A nanobody against the DUF86 domain-containing protein of Cruoricaptor ignavus

The starting design was a nanobody that sat on a largely helical face of the Cruoricaptor ignavus DUF86 domain-containing protein, touching it with all three CDR loops. Every structure and outcome here was predicted by computation, and none was measured.

Target: MKPEDEARLQHILDSADKILEIYSEVDFRKFSEDWRSQDLMIRHFEIIGEAAKHLSEELRNEYDDVEWRAVMGMRNLLIHQYFEVDVATVWNTVSWDLKPFKQKIEGILAKENKA

Starting nanobody: QVQLVESGGGSVQAGGSLRLSCAASGNLSSTYVVGWFRQAPGKEREGVAALKTKEGSTYYADSVKGRFTVSLDNAKNTVYLQMNSLKPEDTALYYCAAQLEPEWGAPFLPRAYDYWGQGTQVTVSA

Co-folded model of the target and the binder:
Amino acid sequence: MKPEDEARLQHILDSADKILEIYSEVDFRKFSEDWRSQDLMIRHFEIIGEAAKHLSEELRNEYDDVEWRAVMGMRNLLIHQYFEVDVATVWNTVSWDLKPFKQKIEGILAKENKA
Amino acid sequence: QVQLVESGGGSVQAGGSLRLSCAASGNLSSTYVVGWFRQAPGKEREGVAALKTKEGSTYYADSVKGRFTVSLDNAKNTVYLQMNSLKPEDTALYYCAAQLEPEWGAPFLPRAYDYWGQGTQVTVSA
Repeated sequence: MKPEDEARLQHILDSADKILEIYSEVDFRKFSEDWRSQDLMIRHFEIIGEAAKHLSEELRNEYDDVEWRAVMGMRNLLIHQYFEVDVATVWNTVSWDLKPFKQKIEGILAKENKA
Repeated sequence: QVQLVESGGGSVQAGGSLRLSCAASGNLSSTYVVGWFRQAPGKEREGVAALKTKEGSTYYADSVKGRFTVSLDNAKNTVYLQMNSLKPEDTALYYCAAQLEPEWGAPFLPRAYDYWGQGTQVTVSA
């Protein structure tokens, strides 16, 4: 695995962990009332999407069980819906998409360390 | 193509139960997500429940958590929505829908769903 890809995967995990930290500190009611937490979570989702775009095509093709296209397209989704942001959609992405995705990224790093 | 047909709607008193069915003509295992949406008169269509067809993971709107359960029967190629402890505010036209391709942040985003049923009416009287 290229050093650049390994570094980007680690940056993805770091941002995922920051989103999960916010998610663990509030419930949905508090989150829906707190624009700072909303902006921080959205910002880290954007970082994840951008980092995924810069992964090599070779890595993405090798681990094609990961939803790479959806992850990369998430930044465009969040930006285009900024003025119509559904706070529930941002919140739901954590449990529905981010947690399973994080596990897959951790699996990639674990597999490459064994090779 | 996937064709989706809902059934099981009807009228029930508050506190009652109904089970909706969504029968598919195509193979549901080839879809990513099946979701239930509802639309009350004068309101926008809203997501109710979603199920990832391969993993079985489920997600619910807060307004229905603990009362509604979505499930998939692969042998019958059918998705169910079990609705318990029904309330008058659950009155709506209920739609089944399917996503073919993964899309993040979209379990309740209507534009992420490629195929839609015609809907089945649920009416809950006080």

Numbering runs sequentially along each chain, not by an antibody scheme, and residues are the nanobody's unless marked as the target's. In CDR3, Trp104 nestled among hydrophobic target residues including Phe45, Met74 and Leu98. Val33, Ala50, Lys52, Tyr59 and Pro107 gathered around target Trp96, while Tyr32 in CDR1 hydrogen-bonded to target Glu67.

1. The first mutant had proline in place of Ala50, leucine in place of Gln99 and phenylalanine in place of Arg111, and it ranked far better, becoming the running best. Arg111 had grazed target Leu77, whereas Phe111 lay against target His80. Position 50 still met target Trp96, and position 99 still lacked a steady partner. Lys52 gained a salt bridge to target Glu67 as Tyr32 let go of it. No single replacement could take the credit.

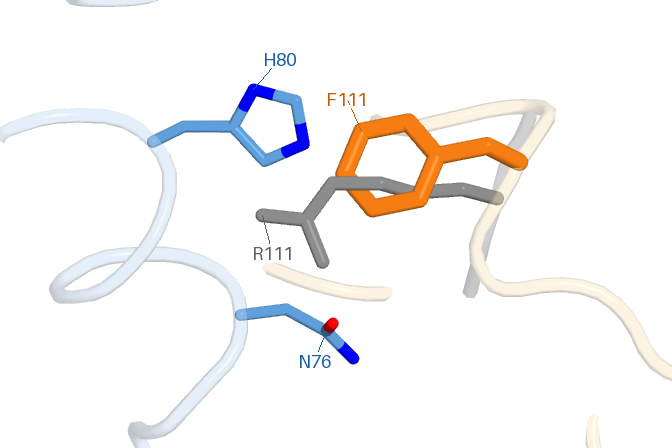
Phenylalanine (orange) in place of Arg111 (gray) near target Asn76 and His80 (blue), with the old nanobody laid onto the new pose. These views use one predicted model apiece and draw its polar contacts as dashes; the text follows the consensus of the predictions, so the two can differ.

2. With isoleucine in place of Ser57, valine in place of Gly105 and valine in place of Phe111, the predicted effect was strongly negative. No reliable pose emerged. Isoleucine lacks the hydroxyl of Ser57, which had hydrogen-bonded to target Trp96, and valine may have crowded the spot where glycine skimmed target Thr89 and Thr93.

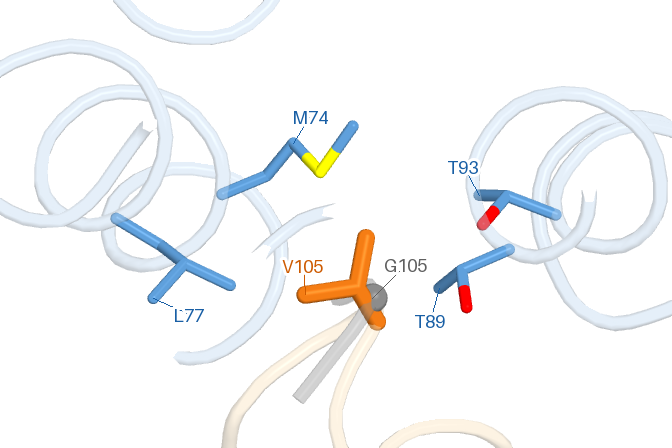
Valine in place of Gly105, near target Met74, Thr89 and Thr93.

3. Valine in place of Ser57 and methionine in place of Phe108 were predicted to weaken binding greatly. Valine only touched target Trp96 where serine had hydrogen-bonded. The phenyl ring had covered target Thr89, Asn92 and Trp96, but methionine merely brushed the threonine. Pro50 and Lys52 also left target Trp96, suggesting that the whole cluster had loosened.

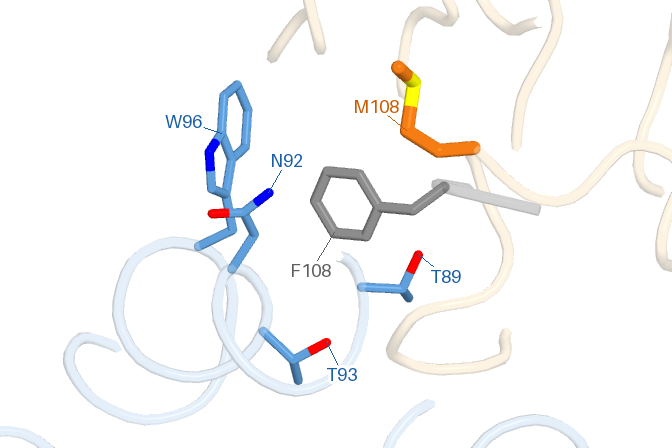
Methionine in place of Phe108, near target Thr89, Asn92 and Trp96.

4. Alanine in place of Gly105 ranked better and was carried forward. Glycine had made only glancing contacts, while alanine rested on target Met74, and Trp104 gained a hydrogen bond to target Glu67. The added methyl probably filled a small hydrophobic gap, and may have steadied the loop.

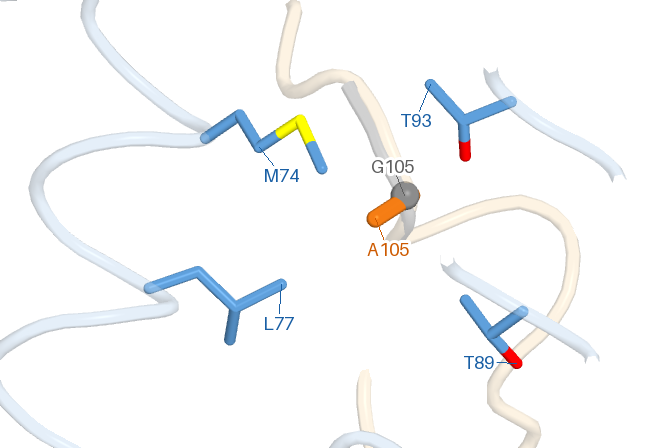
Alanine in place of Gly105, near target Met74 and Leu77.

5. Tryptophan in place of Leu109 ranked far worse than the running best. Leucine had fitted against target Val85 and Thr89, and the mutant could not be placed with confidence. The indole ring was probably too bulky there.

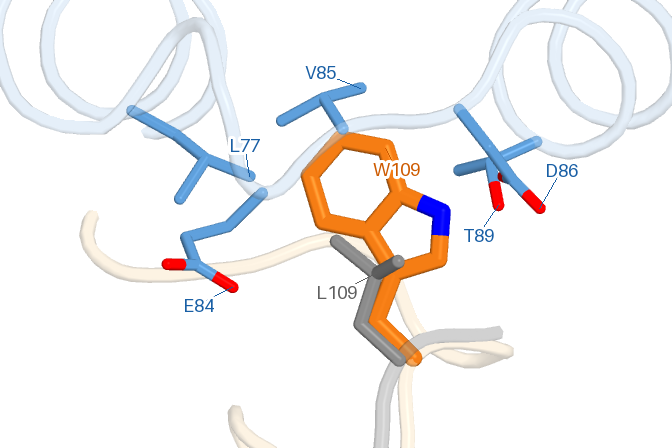
Tryptophan in place of Leu109, overlaid on the earlier pose near target Val85 and Thr89.

6. The predicted effect of serine in place of Ala105 and valine in place of Phe111 was sharply negative. Ala105 had touched target Met74, and Phe111 by now lay on target Leu77 and Glu84. The mutant found no dependable pose, perhaps because a hydroxyl suited the first site poorly or valine fell short of the second.

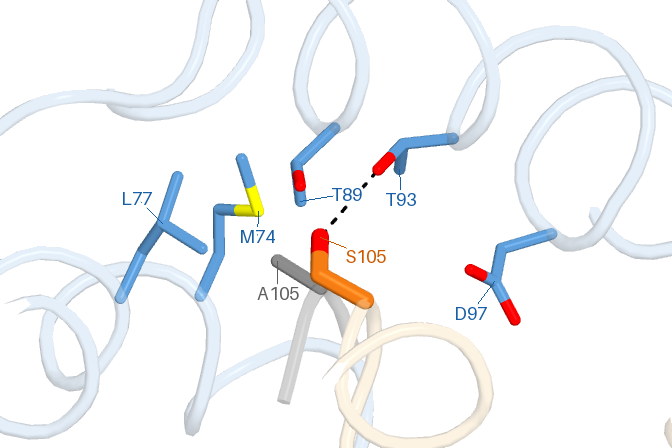
Serine in place of Ala105, near target Met74 and Thr93.

7. Arginine in place of Pro50, histidine in place of Tyr59 and aspartate in place of Ala105 ranked far worse. The original residues had met target Trp96, Asn92 and Met74, respectively, and the pose now became uncertain. Burying charges against tryptophan and methionine was a plausible cost.

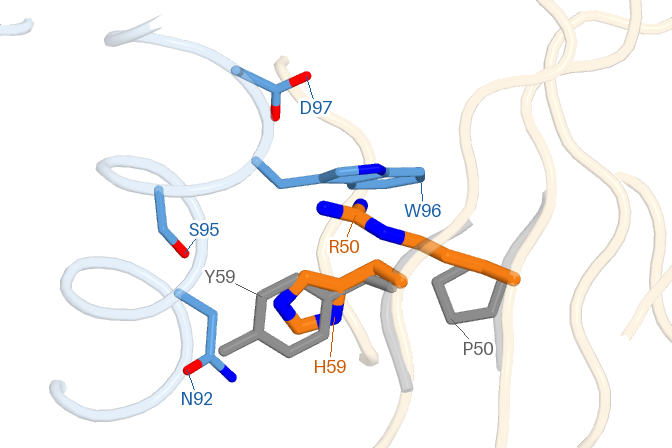
Histidine in place of Tyr59 and arginine in place of Pro50, overlaid on the earlier pose near target Asn92 and Trp96.

8. Aspartate in place of Lys52, with isoleucine in place of Pro102, was predicted to weaken binding severely. Lysine had formed salt bridges with target Glu67 and Asp97, and proline had leaned on target Arg69 and Ala70. No convincing pose remained. The acidic pair would be expected to repel aspartate, though losing the rigid proline may also have mattered.

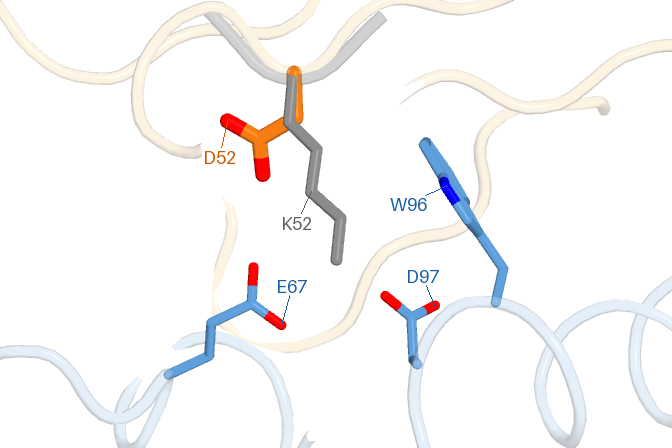
Aspartate in place of Lys52, overlaid on the earlier pose near target Glu67 and Asp97.

9. A mutant with histidine in place of Tyr59, asparagine in place of Ala105 and aspartate in place of Leu109 ranked far worse. Its placement was unresolved. Polar groups probably matched target Met74 and Val85 poorly, and histidine may have been too short to keep tyrosine's hydrogen bond to target Asn92.

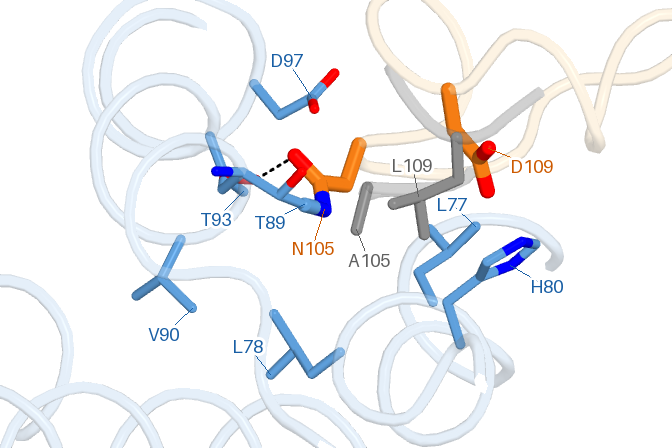
Asparagine in place of Ala105 and aspartate in place of Leu109, near target Leu77, Thr89 and Thr93.

10. Arginine in place of Phe111, a return to the starting residue, had a negative predicted effect. Arginine formed a salt bridge with target Glu84 but gave up the ring's contact with target Leu77, and Leu109 came away from target Val85. Nonpolar packing seemed worth more here than a charge pair, and phenylalanine stayed.

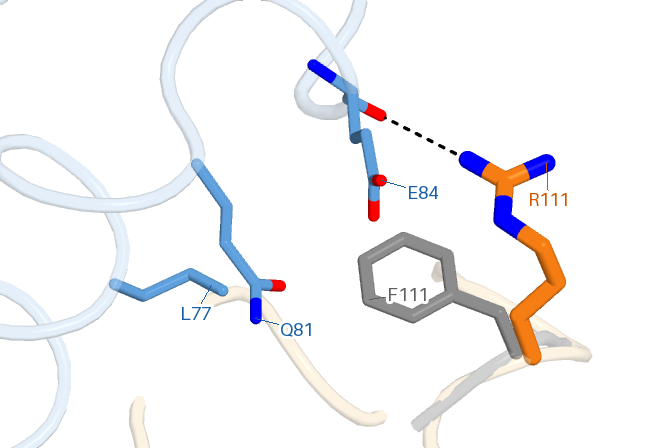
Arginine in place of Phe111, near target Leu77, Gln81 and Glu84.

11. Valine in place of Thr58 and isoleucine in place of Glu103 were predicted to strengthen binding, and both joined the running best. Isoleucine touched target Gly73 and Leu77 as glutamate had, and probably suited that nonpolar patch better. Position 58 lost its backbone hydrogen bond to target Trp96, while Ser57 regained a bond to that residue. Neither replacement was tried alone.

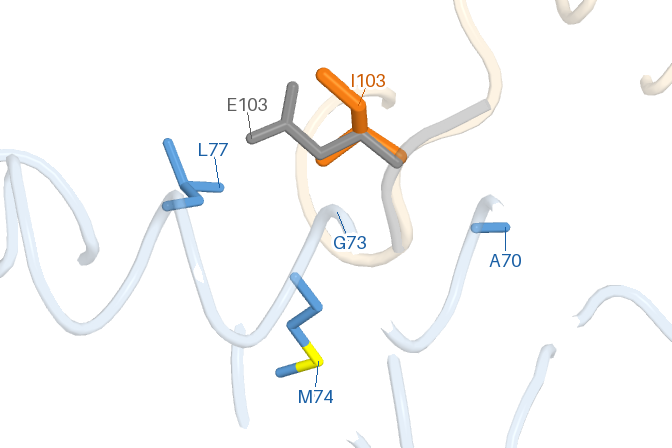
Isoleucine in place of Glu103, near target Gly73 and Leu77.

12. Aspartate in place of Tyr59, valine in place of Ala106 and tryptophan in place of Phe111 ranked far worse. No trustworthy pose was found. The tyrosine ring had lain against target Asn92 and Trp96, so its loss may have hurt, as may extra bulk at the other two positions, both beside target Leu77.

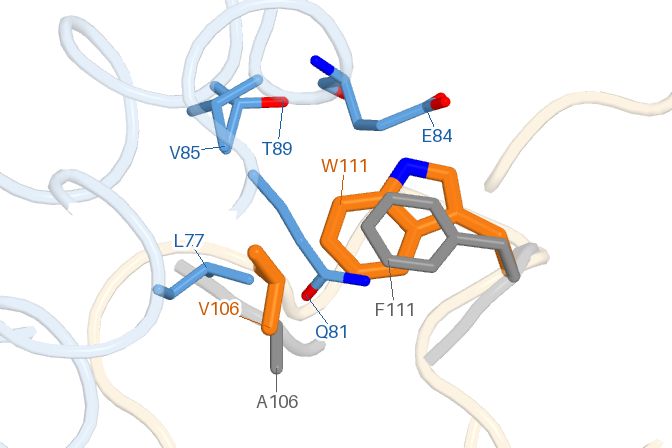
Tryptophan in place of Phe111 and valine in place of Ala106, overlaid on the earlier pose near target Leu77 and Glu84.

13. For histidine in place of both Lys52 and Ala105, the predicted effect was strongly negative. The mutant had no settled position on the target. A mostly neutral histidine would be a poor partner for target Glu67 and Asp97, and a ring may have overfilled alanine's niche beside target Met74.

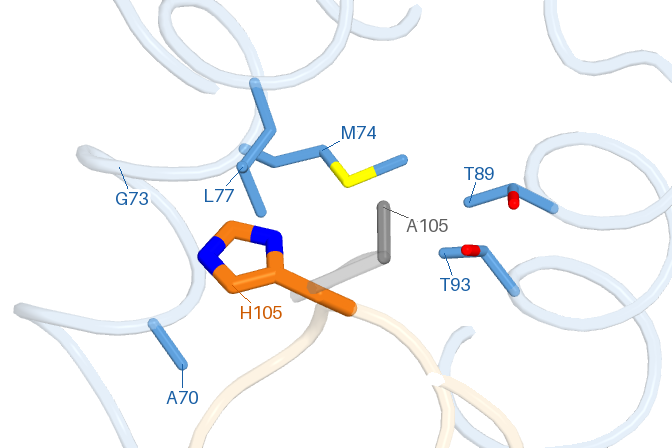
Histidine in place of Ala105, near target Met74 and Leu77.

14. Valine in place of Ile103 ranked about the same, so the running best kept isoleucine. Both side chains contacted target Gly73 and Leu77, suggesting that either branched hydrophobic residue was enough for this patch.

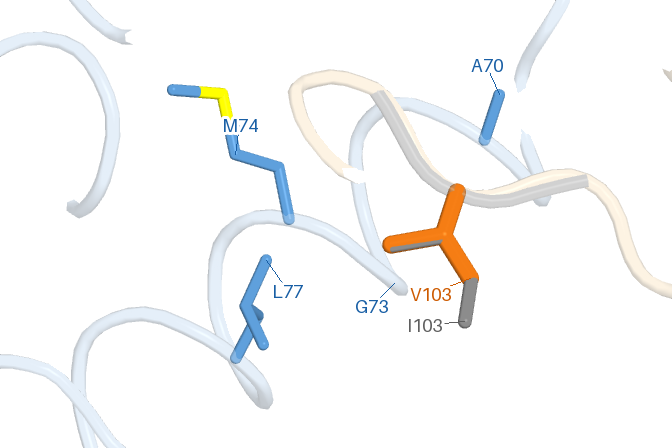
Valine in place of Ile103, near target Gly73 and Leu77.

15. Isoleucine in place of both Lys52 and Pro102 was predicted to weaken binding greatly. The pose was again uncertain. Isoleucine could not reproduce lysine's salt bridges to target Glu67 and Asp97. However, this mutant shared Ile102 with the eighth, so losing proline beside target Arg69 could also explain both results.

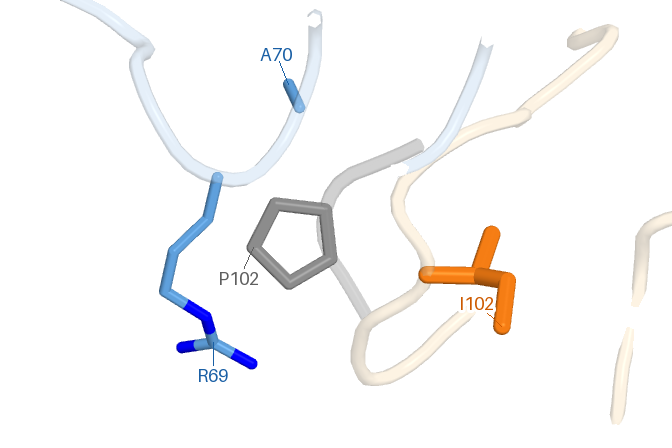
Isoleucine in place of Pro102, overlaid on the earlier pose near target Arg69 and Ala70.

16. Tyrosine in place of Pro50, tryptophan in place of Ile103 and leucine in place of Phe108 ranked far worse. With no reliable pose, the cause stayed open. Large rings may have crowded target Trp96 and Gly73, where compact residues had sat, and leucine offered less surface than phenylalanine.

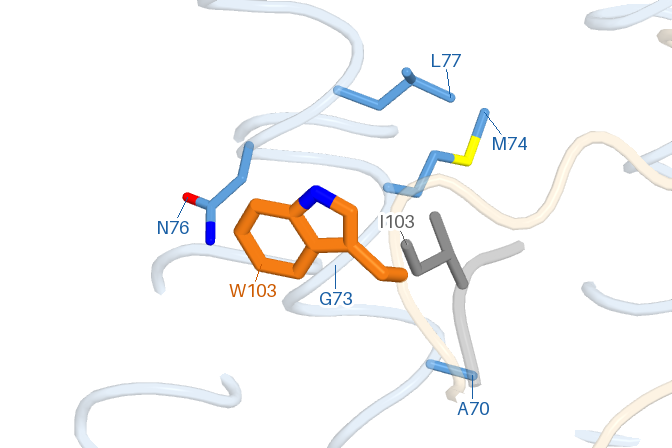
Tryptophan in place of Ile103, overlaid on the earlier pose near target Gly73 and Leu77.

17. Phenylalanine in place of Tyr32, methionine in place of Lys52 and tyrosine in place of Phe111 had a large negative predicted effect. The shapes changed little, yet no clear pose survived. Tyr32's hydrogen bond and Lys52's salt bridge had both held target Glu67, and neither substitute could supply them. The new hydroxyl near target Leu77 may also have interfered.

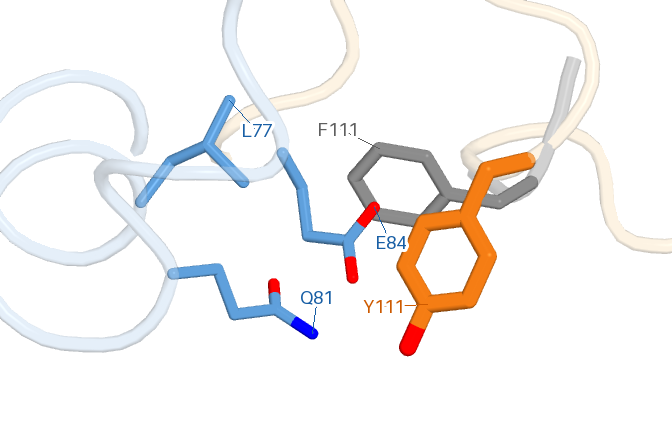
Tyrosine in place of Phe111, overlaid on the earlier pose near target Leu77 and Glu84.

18. With glutamate in place of Tyr32, methionine in place of Val58 and tyrosine in place of Phe108, the mutant ranked far worse. Tyr108 kept phenylalanine's partners, and Met58 lost only a faint contact. Glu32, however, brought a negative charge beside target Glu67, which lost its salt bridge to Lys52, so repulsion was a likely contributor. Ser57 and Tyr59 also lost their hydrogen bonds.

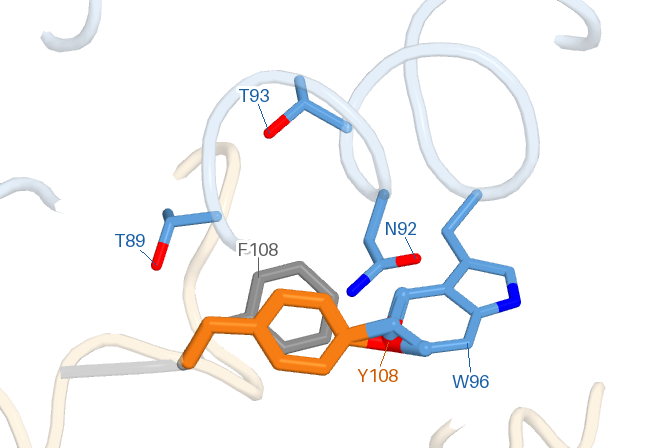
Tyrosine in place of Phe108, near target Thr89, Asn92 and Trp96.

The best design overall was the eleventh mutant, whose replacements relative to the start were Pro50, Val58, Leu99, Ile103, Ala105 and Phe111. It ranked far better than the starting design, and its interface was predicted with confidence.

Final nanobody: QVQLVESGGGSVQAGGSLRLSCAASGNLSSTYVVGWFRQAPGKEREGVAPLKTKEGSVYYADSVKGRFTVSLDNAKNTVYLQMNSLKPEDTALYYCAALLEPIWAAPFLPFAYDYWGQGTQVTVSA

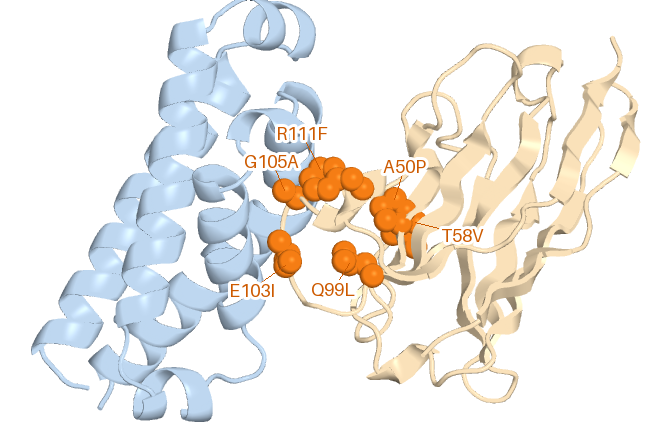
The final complex, with the target pale blue, the nanobody pale orange and side chains that differ from the start as orange spheres.

For this target, the predictions favored a closely fitted hydrophobic CDR3. Trp104, never varied, lay at its centre among the target's helical residues. Around it, the preferred choices were isoleucine or valine at 103, alanine at 105 against target Met74, leucine at 109 and phenylalanine at 111. Pro50, Tyr59, Pro107 and Phe108 set their rings against target Trp96. The favored designs also kept polar partners: Lys52 for target Glu67 and Asp97, Tyr32 for target Glu67, Ser57 for target Trp96 and Tyr59 for target Asn92.

The predictions disfavored tryptophan at 109 and arginine at 111, each tried alone. They also went against acidic residues near target Glu67, the loss of Lys52 or Pro102, and polar or larger side chains at 105, although those warnings came only from mutants with several replacements at once.